Biochemist: How does the starting minibinder sit on its target, a bacterial helix-hairpin-helix domain-containing protein?

The target sequence is: MNNTTDVNQASCDDLLMLPGITLAQAKRIMSYIEKHNGFQTKEEFLDYLPSIGVLPQYYVKIEPLVHVIPLPPTWMKETSSSMPKSTRILDL

The starting design, 66 residues long, is: SEKERIKLIIKIMERNLSKMEKVYERKENGEEEEEPDYELNEWSKEELEEYIKLLKKQIKKLKKLT

Backbone model:
């Protein structure tokens, strides 16, 4: 529980704080998370970085700054919430 | 340990090097990509070649630390 960033819950600003991450790369990470329901492991995240052009010298520096907690499966969101985001303020 | 962390990073880099070399070969041969949504498909051969060189250089550098 060191002061590391959960990639799947990171804001754009959180991602921009990572060494070597540009705004364009941060946006691509966030888009990937939305499209694929997040990364399942830290290794998956690190495997993704080359595909968006993160320079190799930064991997050693990024690795200790992040962790990954898998998001719930998409079917679980759909099943448990016939009304989207039922746990939002307006629902309660 | 730090050395074990660096070895894991090297393993990840070598796997990605293999993937990038395969994408480069498909572009060189004019073959269609197997994963149409894979972001490396957007890269030119020249961009891939340049990144592959950087990746090989970094792998070599990190291996000296283990």
């Amino acid at each position: 529980m060191n002061n590391t960033t959960d990639v799947n819950q990171a804001s754009c600003d959180d991602l921009l704080m990572l060494p070597g991450i540009t705004l364009a790369q941060a946006k691509r990470i966030m888009s990937y998370i939305e499209k694929h329901n997040g990364f399942q492991t830290k290794e998956e995240f690190l495997d993704y970085l080359p595909s968006i052009g993160v320079l190799p010298q930064y991997y050693v520096k990024i690795e200790p700054l992040v962790h990954v907690i898998p998001l719930p499966p998409t079917w679980m969101k759909e099943t448990s919430s016939s009304m989207p985001k039922s746990t939002r303020i307006l629902d309660l | 340990s730090e050395k074990e962390r660096i070895k894991l990073i090297i393993k990840i880099m070598e796997r990605n090097l293999s993937k990038m070399e395969k994408v480069y070969e498909r572009k060189e041969n004019g073959e269609e990509e197997e994963e149409p949504d894979y972001e490396l498909n957007e890269w030119s051969k020249e961009e891939l070649e340049e990144y592959i060189k950087l990746l090989k250089k970094q792998i070599k550098k990190l291996k000296k630390l283990t």

Structural biologist: Structures and outcomes here are computed, not measured, with each verdict resting on a predicted interface. The binder's first helix lays I9, I12 and M13 across target L46, Y59 and V60, while its R5 and R15 pair with nearby acids. Its second helix reaches target R28 and S51, and its third covers the area around target P56.

Biochemist: What happens with L54W, in the third helix?

Structural biologist: It ranks far lower than the parent, the best design so far. The leucine rests against target P56, but with tryptophan no reliable binding arrangement emerges. The large ring may simply not fit.

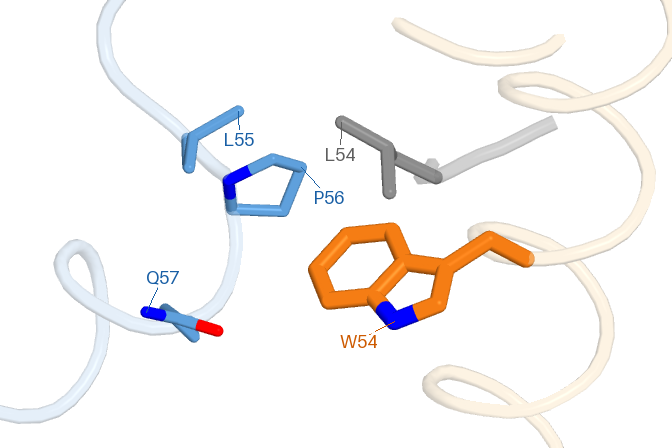
L54W beside target L55, P56 and Q57, with the old side chain gray, the new one orange and target residues blue. These views use one predicted model apiece and draw its polar contacts as dashes; the text counts only contacts that most of the models share.

Biochemist: And L54I?

Structural biologist: The ranking is essentially unchanged, so the parent stays. Isoleucine is the same size as leucine and meets target P56 too.

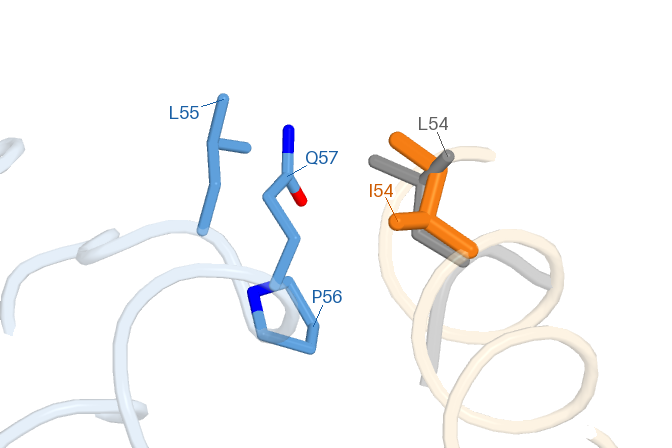
L54I with target L55, P56 and Q57.

Biochemist: What about L8W, in the first helix?

Structural biologist: That is predicted to stabilize the complex, and the variant becomes the parent. Leucine has no consistent partner, whereas tryptophan reaches target E43, L46 and E63. Its broad ring probably covers the leucine and the carbon stems of the glutamates, outweighing a lost salt bridge between binder E42 and target R28.

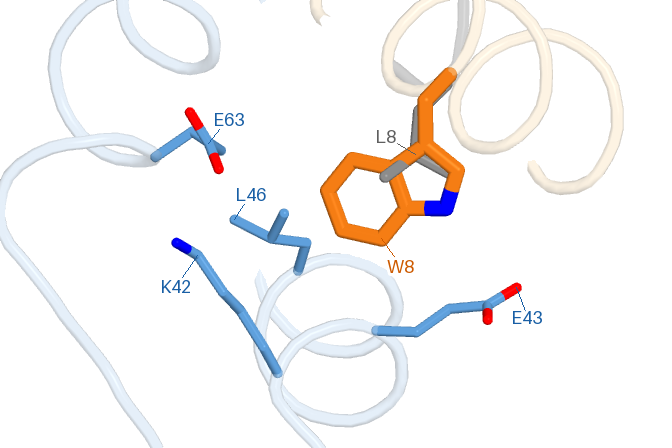
L8W with target K42, E43, L46 and E63.

Biochemist: How does W43L fare?

Structural biologist: It ranks lower and is dropped. This tryptophan extends from a binder loop to lie against target G53. Glycine leaves its backbone accessible to a flat ring, and leucine, apparently too short, loses the contact.

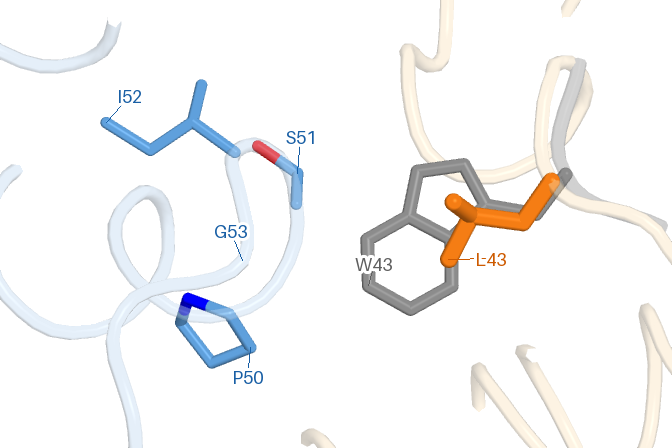
W43L near target P50, S51, I52 and G53.

Biochemist: What does I9L/I12M/E39K do?

Structural biologist: The combination is predicted to destabilize the complex. Binder L9 keeps the old partners, while M12 holds target L46 but trades E43 and D47 for Y59. In the second helix, E39K replaces a salt bridge to target R28 with neighboring positive charges and removes a hydrogen bond to target Y48. Repulsion is plausible, though no single substitution can be blamed.

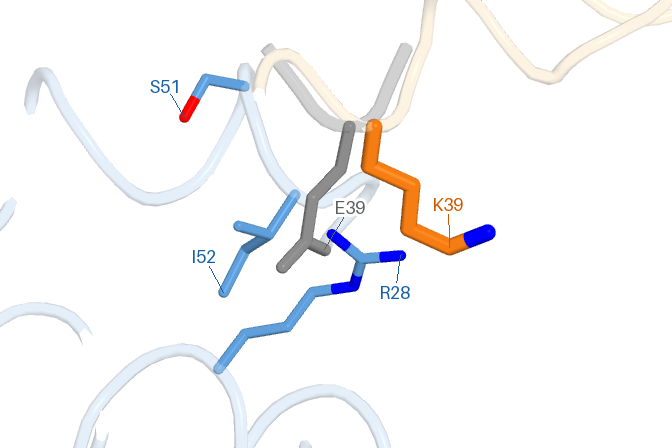
E39K with target R28, S51 and I52, the old binder superimposed on the new pose.

Biochemist: And R5I/N16M/Q58A?

Structural biologist: This variant ranks lower than the parent. R5I gives up a salt bridge to target E63 and a hydrogen bond to the V60 backbone. Binder M16 touches target D47 without asparagine's hydrogen bond, and A58 only grazes target P56, where glutamine meets both P56 and Q57. Any of these losses could contribute.

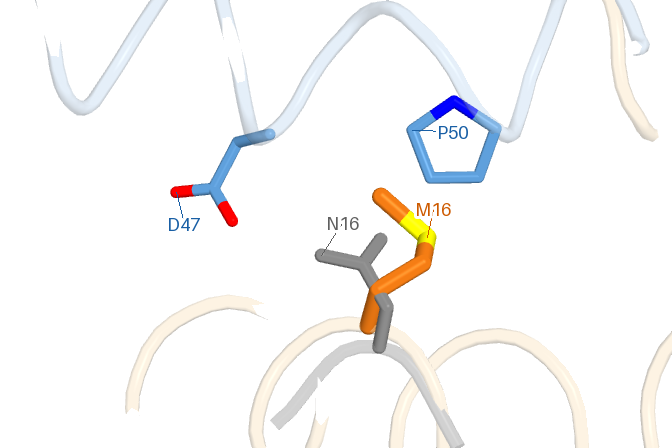
N16M with target D47 and P50.

Biochemist: What about Y51S, in the third helix?

Structural biologist: It is predicted to destabilize the complex greatly. The tyrosine spans target P50, G53, V54 and P56 and hydrogen-bonds to the V54 backbone. With serine, the binder cannot be placed with confidence, presumably because so much central packing disappears.

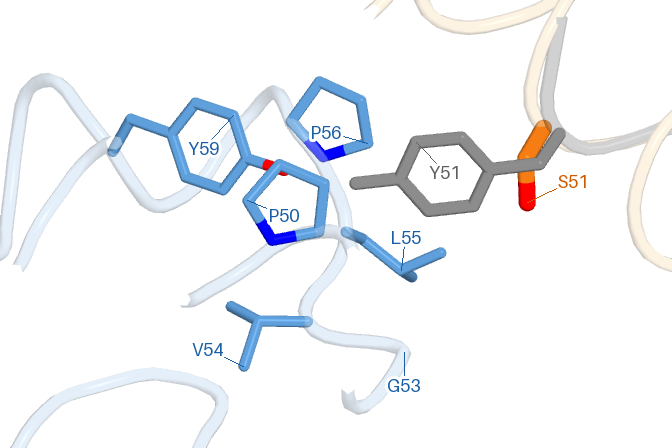
Y51S among target P50, G53, V54, L55, P56 and Y59.

Biochemist: How does L54S compare?

Structural biologist: It ranks about level with the parent, and leucine stays. Serine still touches target P56, suggesting that leucine's hydrophobic bulk adds little here.

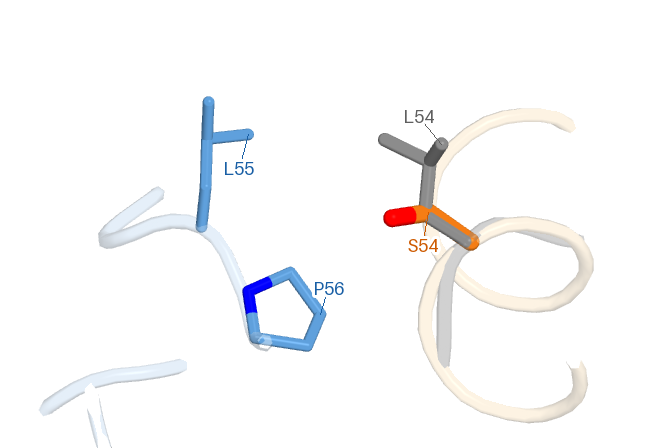
L54S beside target L55 and P56.

Biochemist: And K19R, in the first helix?

Structural biologist: It ranks higher and joins L8W in the parent. Lysine has no lasting contact, but arginine forms a salt bridge with target D47. The charge is the same, so arginine's reach and broad hydrogen-bonding tip probably matter. The bridge from binder E42 to target R28 also returns.

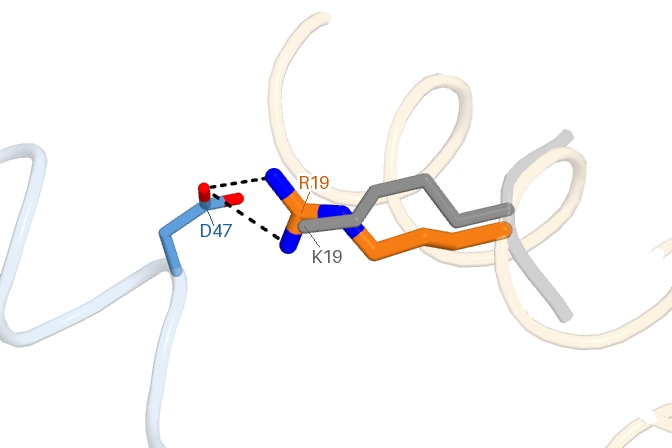
K19R with target D47.

Biochemist: What does L54N do?

Structural biologist: That substitution is predicted to destabilize the complex. Asparagine keeps the contact with target P56 and adds a hydrogen bond to Q57, while binder W43 loses one to the backbone of target S51. Since serine is tolerated, polarity alone is no explanation, and the contacts leave the cause unclear.

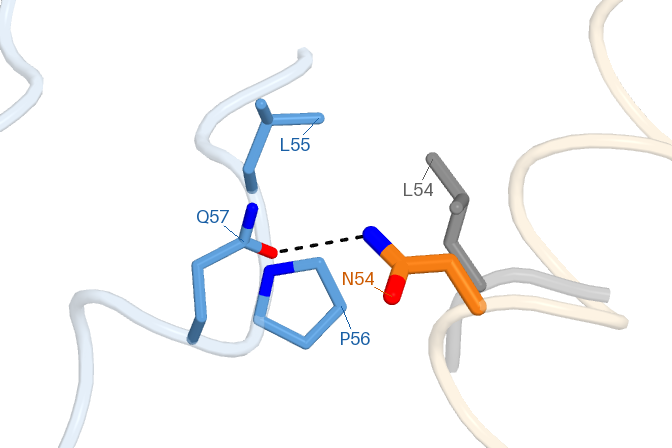
L54N with target L55, P56 and Q57.

Biochemist: What about L62S, farther along that helix?

Structural biologist: It ranks lower. Leucine makes a hydrophobic contact with target V60 that serine does not maintain. Binder M13 also leaves target P56, and W43 loses its hydrogen bond, so the leucine may help seat the binder.

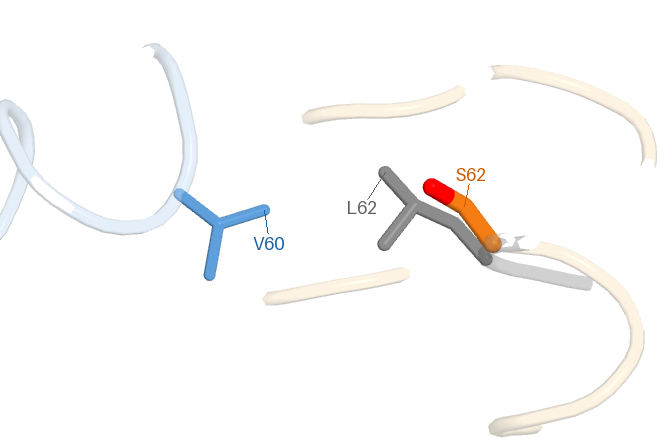
L62S beside target V60.

Biochemist: How does W8T fare?

Structural biologist: It ranks far lower. Small, branched threonine loses the ring's packing against target E43, L46 and E63. As leucine makes no steady contact either, this site seems to need a large side chain.

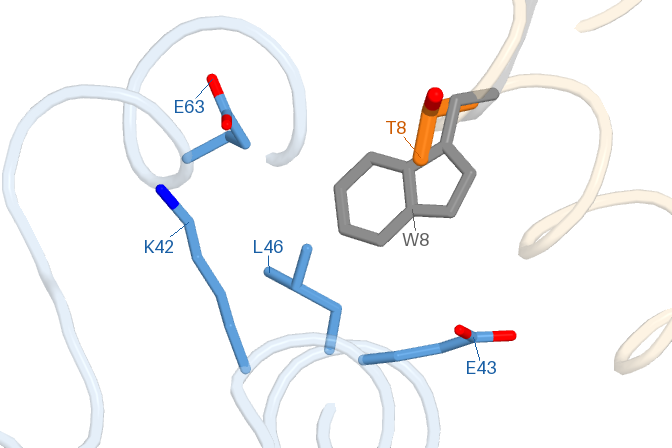
W8T with target K42, E43, L46 and E63.

Biochemist: And R5I on its own?

Structural biologist: Alone, it is predicted to destabilize the complex. Isoleucine still touches target E63, but can neither pair with its charge nor hydrogen-bond to the V60 backbone. Binder W8 slips off that glutamate too. Arginine's polar tip appears to anchor this end of the first helix.

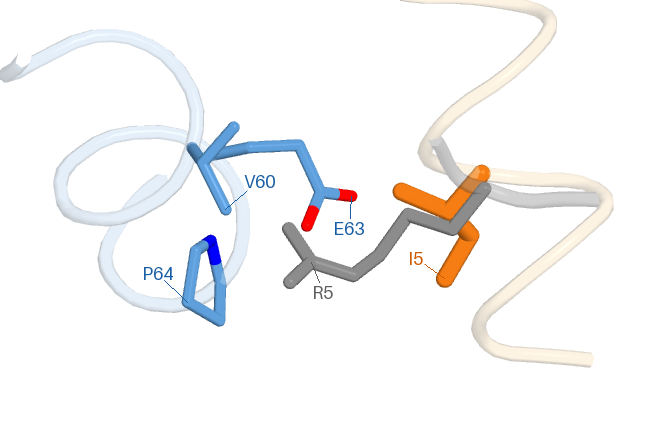
R5I near target V60, E63 and P64.

Biochemist: What happens with N16F/L54D/Q58Y?

Structural biologist: The variant ranks much lower. Binder F16 lies against target P50 and S51 but forfeits asparagine's hydrogen bonds to the side chain and backbone of target D47. Binder D54 hardly reaches target P56, although Y58 adds contact with target V60. Lost hydrogen bonds and disturbed packing may outweigh that gain, but the effects cannot be separated.

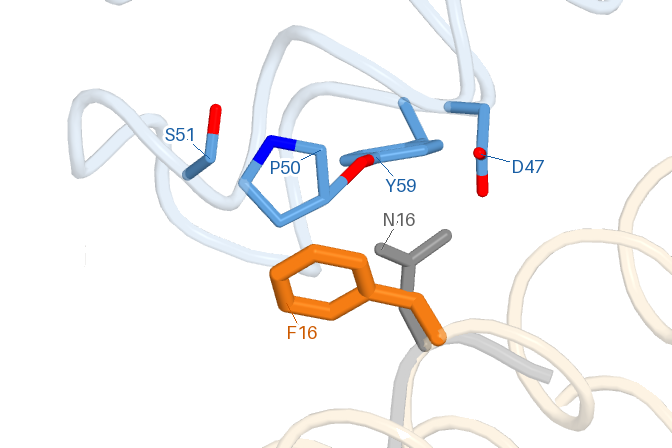
N16F with target D47, P50, S51 and Y59.

Biochemist: What about E39I?

Structural biologist: It ranks lower, so glutamate stays. Isoleucine retains contact with target S51 but loses the salt bridge to R28 and the hydrogen bond to Y48. That suggests an acid suits this spot, consistent with the variant containing E39K.

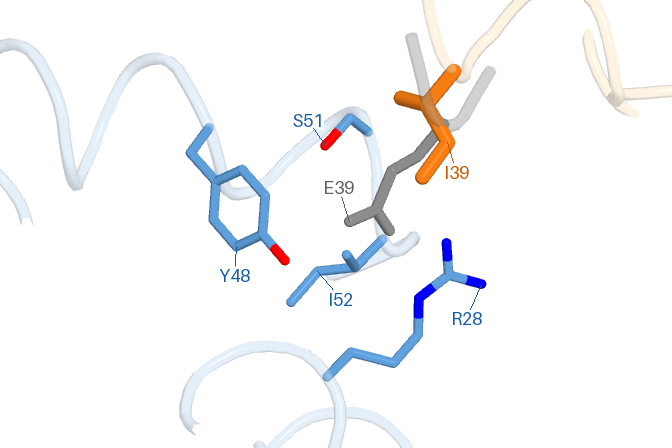
E39I with target R28, Y48, S51 and I52.

Biochemist: And M20F/E33V/Y51M?

Structural biologist: Together they are predicted to stabilize the complex, and all are kept. Binder F20 takes over methionine's contact with target P50, while loop position 33 has no steady partner before or after. Binder M51 keeps target G53 and P56 but gives up tyrosine's contacts with P50 and V54, including the hydrogen bond. An aromatic ring against proline may help, and methionine may preserve packing that serine cannot. Still, the contacts do not clearly explain the gain, and no substitution earns individual credit.

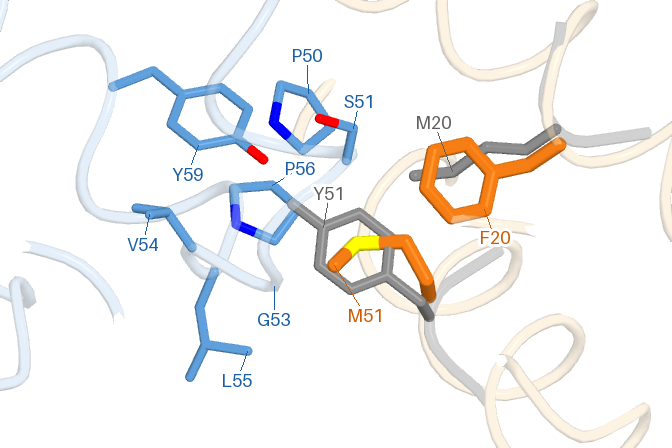
Y51M and M20F with target P50, S51, G53, V54, L55, P56 and Y59.

Biochemist: Which design ranks highest overall?

Structural biologist: The one carrying L8W/K19R/M20F/E33V/Y51M, which ranks far higher than the start and has a confidently predicted interface.

Its sequence is: SEKERIKWIIKIMERNLSRFEKVYERKENGEEVEEPDYELNEWSKEELEEMIKLLKKQIKKLKKLT

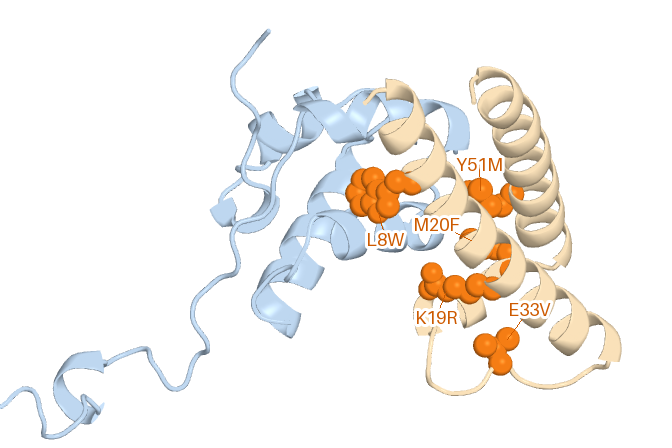
The whole final complex, with the target pale blue, the binder pale orange and side chains that differ from the start as orange spheres.

Biochemist: So what does this target want from a binder?

Structural biologist: The predictions favor hydrophobic packing bordered by matched polar groups. On the binder's first helix, that means a large aromatic at 8 against target L46, nonpolar residues at 9, 12, 13 and 20, and arginines at 5 and 15 facing target E63, E43 and D47. Binder N16 supplies hydrogen bonds, though it is only ever changed in combination. Binder R19 and E39 are favored in their own comparisons, but neither keeps a steady contact in the final model.

Elsewhere, the predictions favor binder W43 over target G53, a substantial side chain such as methionine or tyrosine at 51, and leucine at 62 against target V60. They disfavor shrinking these anchors or stripping the charge from binder R5 or E39. Position 54 accepts leucine, isoleucine or serine, but asparagine and especially tryptophan are best avoided there.